The target was antibiotic biosynthesis monooxygenase from Variovorax.

Target sequence: MIAVLGHIEVDPRAAERLRQLGMVLECATRAEPGCRHYAIGFDAQVAGRAWLSELWDDDGALQAHFETPHMKEFRACLAALPGLAVDATRYRVEAGEVLVRRGHRT

Starting minibinder sequence: SKKKMEEYFRDAERASLYFRVLPELEKLGFSNEVINELFEIYAAGDEKKAEEFKKKHGGDKKLLEEFKRIVERLRQ

Structure prediction before any mutation:
């Protein structure tokens, strides 16, 4: 499995635009083959800061994601945002175990 | 509506189209609020929301027509 953790920073004035771009990307990305988890979460304290949380079946699935038209075009929209900075790291993980699960189950 | 928008953008081609259309609307001076409303109308096919949009933005009846023209141009 491949985990990806990172963040996207933009000028606080572009935070709403980042949220909208992120919503559209999340919807398309979650439907991709080999996507186990994909979320763009927003920092509770710093406007314009978003956190990346991703889990993929393997490097092939992650690479295919980077080659999708929607990801390429998202990156172009992102590049136009003021104050843009992106930092993301790939982690090779052997397995995951449930640590905590509470509430609704299905 | 939120559920309809989520279902709409699960399609990779629709998501790709959104990312191509958005910069063109920005160049034309469409506000973020207006862009969001137009995509909600378009994604849901909701004529009632389209009429509400026209009333809210009455002096700008061209906004919906310009949006549709841009979407069709960039669909290919």
């Amino acid at each position: 499995m491949i985990a990806v953790l990172g963040h996207i920073e933009v000028d606080p004035r572009a935070a709403e635009r980042l949220r909208q771009l992120g919503m559209v990307l999340e919807c398309a990305t979650r439907a991709e083959p080999g996507c186990r988890h994909y979320a763009i979460g927003f920092d509770a304290q710093v406007a314009g800061r978003a956190w990346l949380s991703e889990l993929w079946d393997d490097d092939g699935a992650l690479q295919a994601h980077f080659e999708t038209p929607h990801m390429k075009e998202f990156r172009a929209c992102l590049a136009a945002l003021p104050g843009l900075a992106v930092d993301a790291t790939r982690y090779r993980v052997e397995a995951g175990e449930v640590l905590v699960r509470r509430g609704h189950r299905t | 509506s939120k559920k309809k928008m989520e279902e709409y953008f699960r399609d990779a081609e629709r998501a790709s189209l959104y990312f191509r259309v958005l910069p063109e609307l920005e160049k034309l001076g469409f506000s973020n609020e207006v862009i969001n409303e137009l995509f909600e109308i378009y994604a849901a096919g909701d004529e009632k929301k389209a009429e509400e949009f026209k009333k809210k933005h009455g002096g700008d009846k061209k906004l919906l027509e310009e949006f549709k023209r841009i979407v069709e141009r960039l669909r290919q």

All structures and outcomes described here were computed from predictions of the binding interface, and none was measured.

Trial 1 made the mutation F19H in the binder's second helix, and the calculation strongly disfavored it. The phenylalanine had rested among target residues L21, V24, L25, H70, E73, F74 and C77, a largely nonpolar patch formed by helices. Histidine hydrogen-bonded to the backbone of the target's L21 and H70 but lost touch with V24 and C77. Elsewhere, binder F9 left target M23, and binder S16 lost its hydrogen bond to target E73. The new hydrogen bonds probably could not repay the cost of putting a smaller, polar ring in such greasy surroundings.

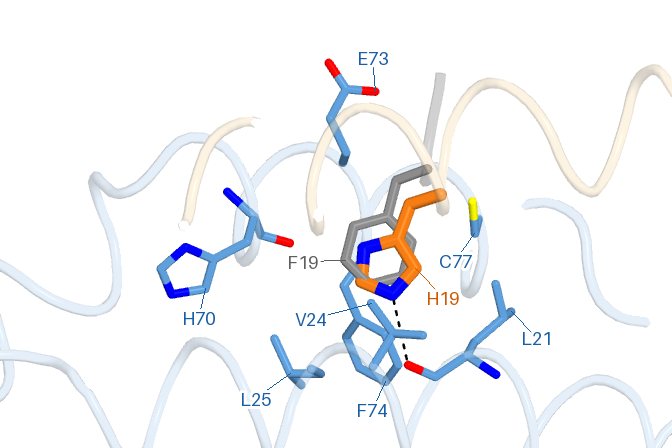
F19H is shown with the old side chain in gray, the new one in orange, and target residues L21, V24, L25, H70, E73, F74 and C77 in blue. Dashes in these pictures mark polar contacts in a single prediction; a bond that most other predictions lack is treated as absent in the text.

In trial 2, E26D shortened an acidic side chain further along the second helix, and the modelled interface improved. Glutamate had both lain against the target's R17 and formed a salt bridge with it, whereas aspartate kept only the salt bridge. The shorter side chain may have held the charge pair with less loss of flexibility, although the contacts alone did not explain the gain. E26D was carried forward into the parent sequence.

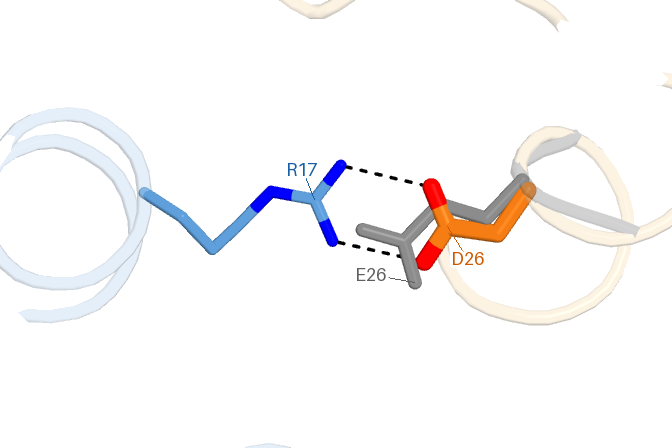
E26D is shown beside target R17.

Trial 3 introduced A15E, also in the second helix, and the predicted effect was strongly negative. Alanine had only grazed the target's V24, A28 and H70. With glutamate, the binder could not be placed reliably on the target, so there were no new contacts to interpret. A long, charged side chain may have been hard to accommodate so close to a mostly nonpolar surface.

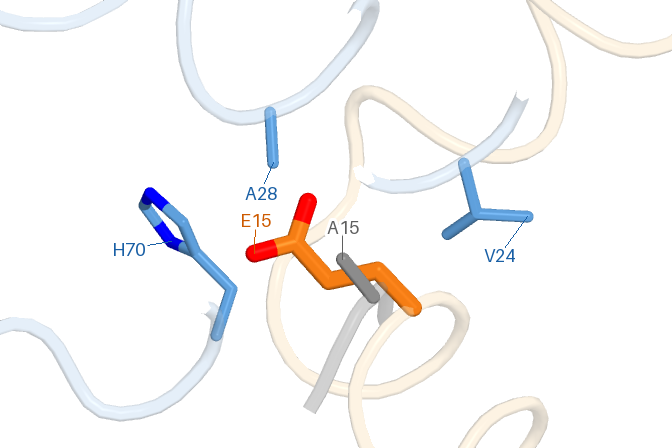
A15E is shown with target V24, A28 and H70.

F19V, in trial 4, was inferior to the parent sequence by the score. Valine still reached target L21, E73 and C77, but not V24, L25, H70 or F74. Target E73 also lost its hydrogen bond from binder S16 and its salt bridge from binder R20, while binder Y18 and N32 picked up contacts with target Q20. Valine preserved the nonpolar character of the position but was apparently too short to span the patch.

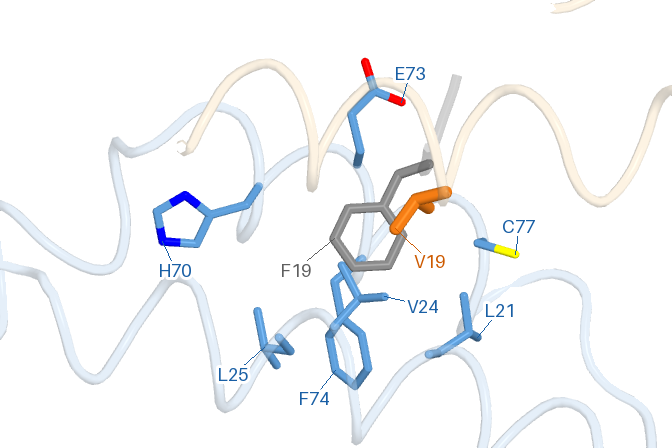
F19V is shown among target L21, V24, L25, H70, E73, F74 and C77.

Trial 5 placed F9I in the first helix, and the modelled interface deteriorated sharply. Binder F9 had lain across target M23, V24 and C27, with a backbone-to-backbone hydrogen bond to A28. Isoleucine made no lasting contact, binder E6 came away from target C27, and binder Y8 instead met target A31, E32 and P33. This pattern suggested that the first helix had shifted once the flat aromatic ring was no longer there to seat it.

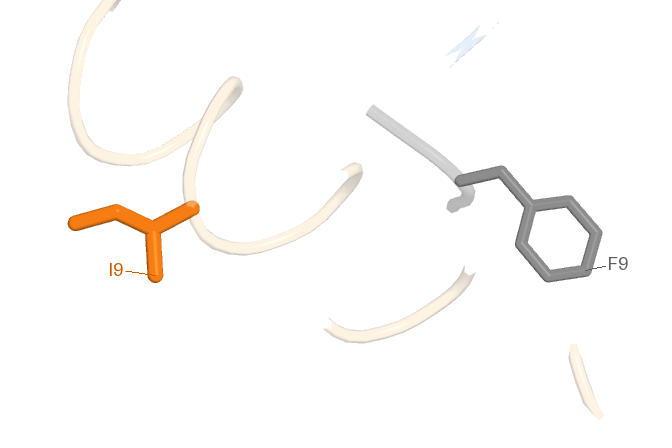
F9I is shown with the old binder laid onto the new pose, and no target residue is near enough to draw.

The mutation in trial 6, A15V, was predicted to be damaging. Valine pressed against target V24, A28 and H70, which alanine had merely brushed, and binder N32 gained a contact with target Q20. The added contact did not make a better design. Together with A15E, this suggested that position 15 had little room to spare, though valine's weaker preference for helices may also have contributed.

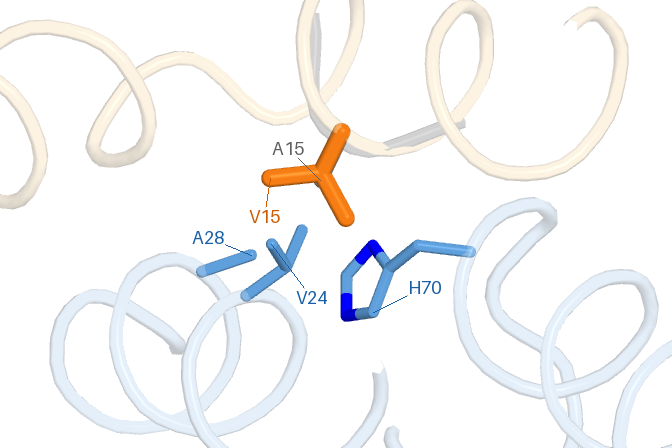
A15V is shown next to target V24, A28 and H70.

Trial 7 tested F19K, which was heavily disfavored by the calculation. The prediction gave no trustworthy arrangement of the complex, so lysine's contacts could not be compared with those of the ring. A likely reason was the cost of taking a charge out of water and setting it among the target's L21, V24, L25 and F74, even with the acidic E73 nearby.

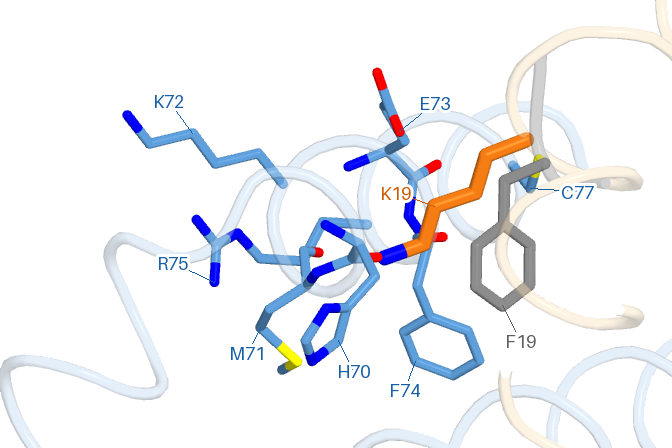
F19K is shown with the variant laid onto the earlier design's pose, near target H70, M71, K72, E73, F74, R75 and C77.

With D26A in trial 8, the predicted effect was negative. The aspartate's salt bridge to target R17 disappeared, and alanine made only glancing contact with that arginine. Binder N32 gained a contact with target Q20, which apparently did not make up for the missing charge pair. Shortening the side chain was therefore not helpful in itself.

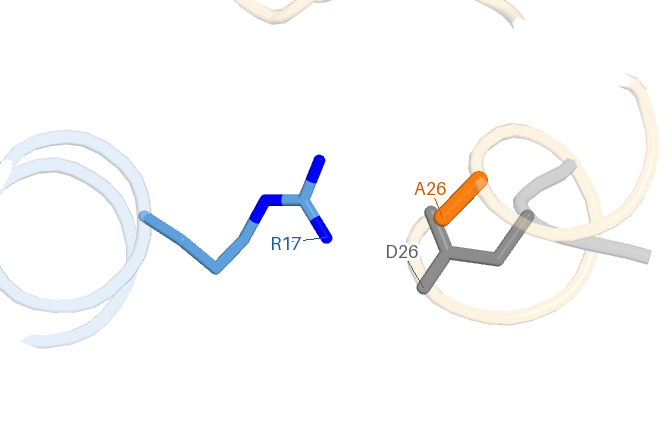
D26A is shown with target R17.

Trial 9, F9A, was far inferior by the score. Alanine kept none of the phenylalanine's hold on target M23, V24, C27 and A28. As with isoleucine, binder E6 lost target C27, and binder Y8 settled against target A31, E32 and P33. Because alanine suits helices well, the shared result pointed to the missing ring more than to any strain from isoleucine's branched shape.

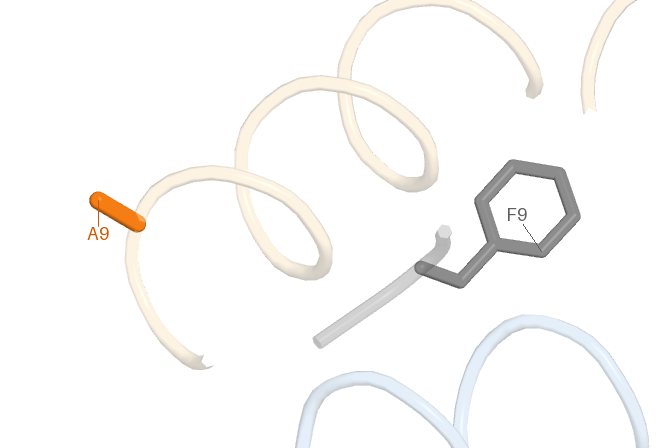
F9A is shown with the old binder superimposed on the new pose, without any target residue close enough to include.

In trial 10, D26Q was disfavored by the calculation. Glutamine, polar but uncharged, replaced the salt bridge with a faint touch on target R17. That arginine also lost its contact with binder L22 and its hydrogen bond with binder N32. Both neutral replacements had fallen below aspartate, which supported a role for negative charge at position 26.

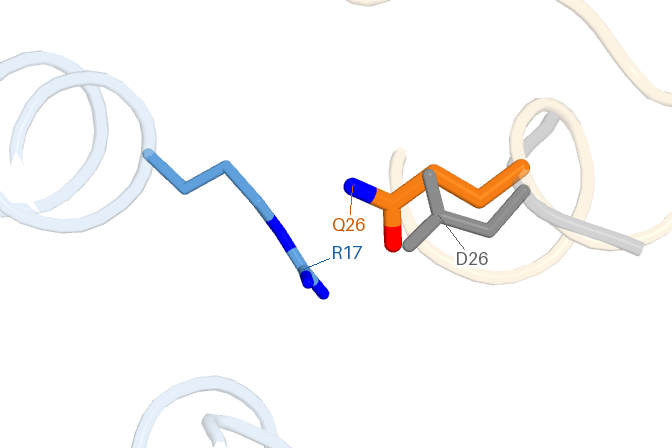
D26Q is shown alongside target R17.

Trial 11 put L22E in the second helix, and it was predicted to be tolerated, leaving the design about level with the parent sequence. Like leucine, glutamate lay against target R17 and L21, and it added a salt bridge to R17. Binder D26 gained close contact with that arginine, while binder N32 lost its hydrogen bond to it and touched target E16. Glutamate's methylene groups plausibly stood in for leucine, with the polar gains and losses roughly cancelling. The parent sequence kept L22.

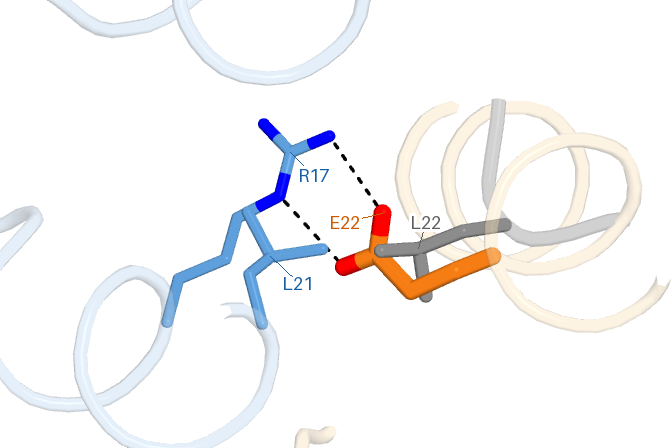
L22E is shown with target R17 and L21.

The modelled interface deteriorated with F19L in trial 12. Leucine retained most of the phenylalanine's partners but did not reach target L25. As with valine, binder S16 and R20 lost their polar bonds to target E73. New contacts from binder R10 to target A31 and from binder S16 to target P69 did not compensate. Even a large aliphatic side chain seemed unable to fill the patch as the ring had, or to keep its neighbors aligned with E73.

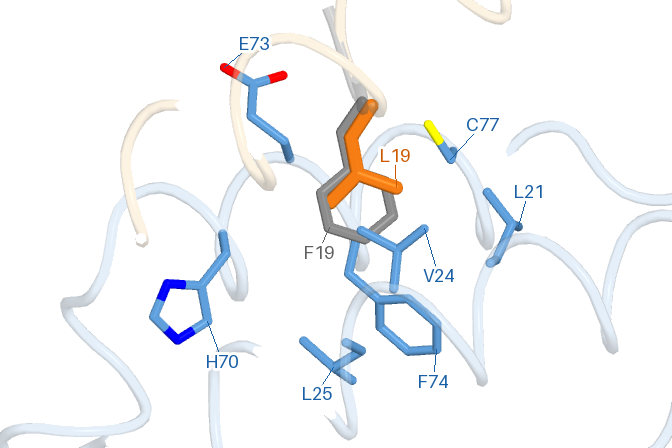
F19L is shown amid target L21, V24, L25, H70, E73, F74 and C77.

Trial 13 introduced F9R and was predicted to be severely damaging. Arginine found no stable partner on the target. Once again binder E6 left target C27, and binder Y8 met target A31, E32 and P33. Branched, small and long charged replacements had all produced the same rearrangement, strengthening the inference that F9 set the position of the first helix.

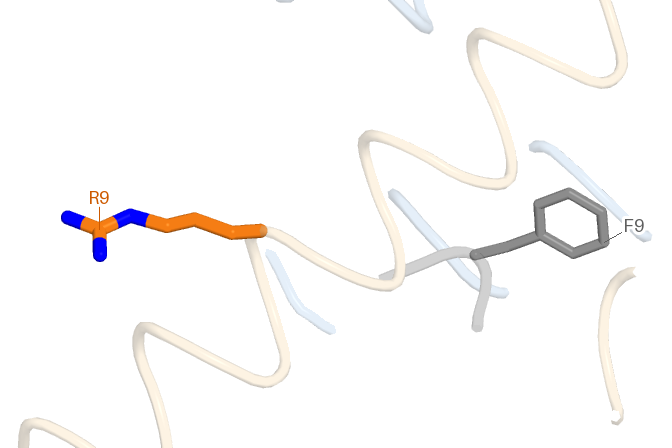
F9R is shown with the old binder overlaid on the new pose, and no target residue lies within drawing range.

N32D, in the third helix, was the mutation in trial 14, and its predicted effect was neutral. Asparagine's hydrogen bond to target R17 became a salt bridge from aspartate. Since binder D26 already paired with that arginine, another negative charge may have had little to add. The mutation was not carried forward.

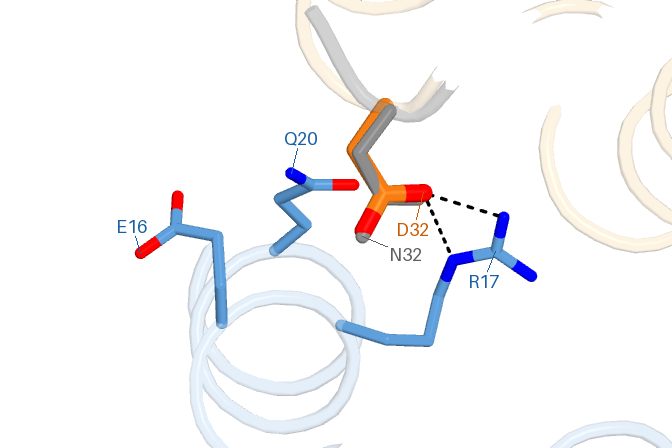
N32D is shown near target E16, R17 and Q20.

In trial 15, L22A made the modelled interface deteriorate markedly. Alanine lost the leucine's contact with target L21 and scarcely reached R17. The salt bridge from binder D26 to target R17 also disappeared, as did the close contact between binder N36 and target Q20. Set beside the tolerated glutamate, this suggested that position 22 needed length more than strict hydrophobicity, perhaps to cover L21 and support R17 where the aspartate could reach it.

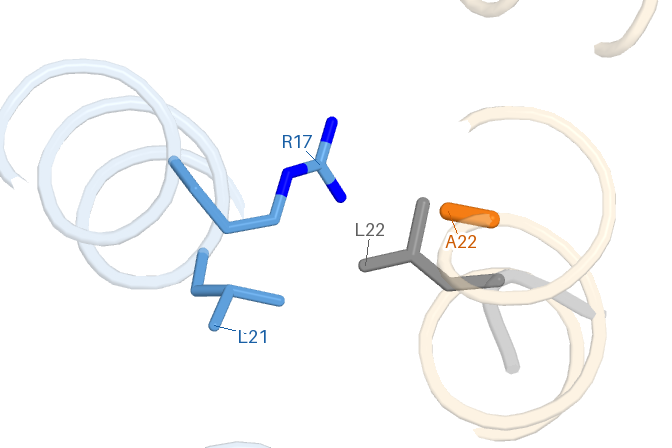
L22A is shown beside target R17 and L21.

Trial 16 made R10M in the first helix, which the calculation neither favored nor disfavored. Arginine and methionine alike only skimmed target C27, A28 and A31. The position appeared to lie at the rim of the interface, where removing the charge mattered little, and the parent sequence retained R10.

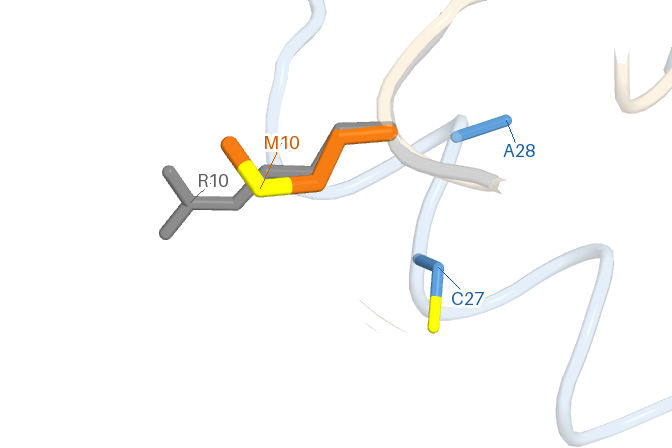
R10M is shown with target C27 and A28.

Trial 17 placed Y42L in the third helix, and it was predicted to be advantageous. Neither tyrosine nor leucine made sustained contact with the target, so the contacts did not explain the result. An indirect effect on the binder's own helices was possible but was not established. Y42L joined the parent sequence.

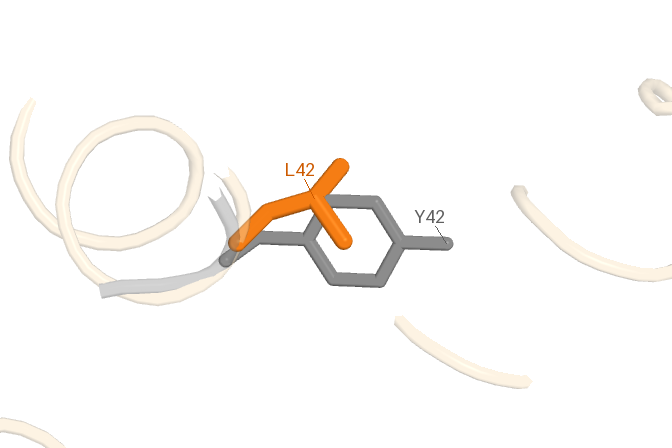
Y42L is shown with no target residue close enough to draw.

The best design overall was E26D+Y42L, which was superior to the starting design by the score and had a confidently predicted interface.

Final sequence: SKKKMEEYFRDAERASLYFRVLPELDKLGFSNEVINELFEILAAGDEKKAEEFKKKHGGDKKLLEEFKRIVERLRQ

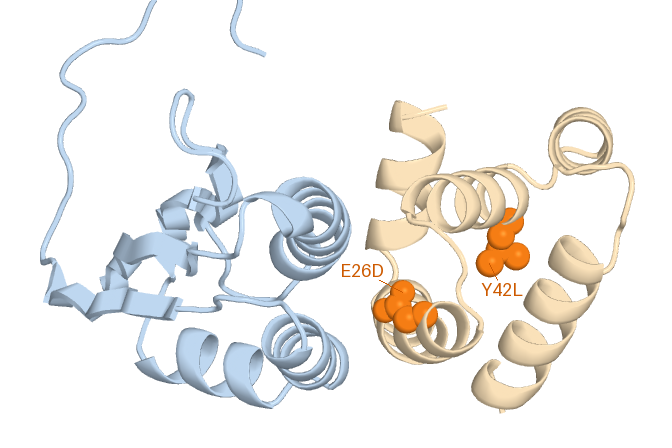
The whole final complex is shown with the target in pale blue, the binder in pale orange, and the side chains changed by E26D+Y42L as orange spheres.

Against this target, the predictions favored a binder anchored by phenylalanines at positions 9 and 19. Binder F19 spanned the patch formed by target L21, V24, L25, H70, E73, F74 and C77. Aliphatic replacements there were disfavored, and polar or charged ones much more so. Binder F9 lay against target M23 and V24 and made a backbone hydrogen bond to A28, and every replacement tried lost that footing at a large predicted cost. Tyrosine and tryptophan were not tested at either position. Close to F19, binder S16 and R20 made polar bonds to target E73, while binder Y18 and P23 touched target V24 and C77 respectively, though these binder positions were never mutated.

Around target R17, the predictions favored an acid at binder position 26, with aspartate ahead of glutamate. They also favored a side chain at position 22 long enough to lie against target R17 and L21, for which leucine and glutamate served about equally. Position 32 accepted asparagine or aspartate, and extra salt bridges to R17 brought no clear gain. Position 15 did best as alanine, position 10 tolerated methionine, and leucine was preferred to tyrosine at position 42, outside the contact surface. The changes to avoid, by these predictions, were removing either anchoring ring, enlarging position 15, trimming position 22 to alanine and neutralizing position 26.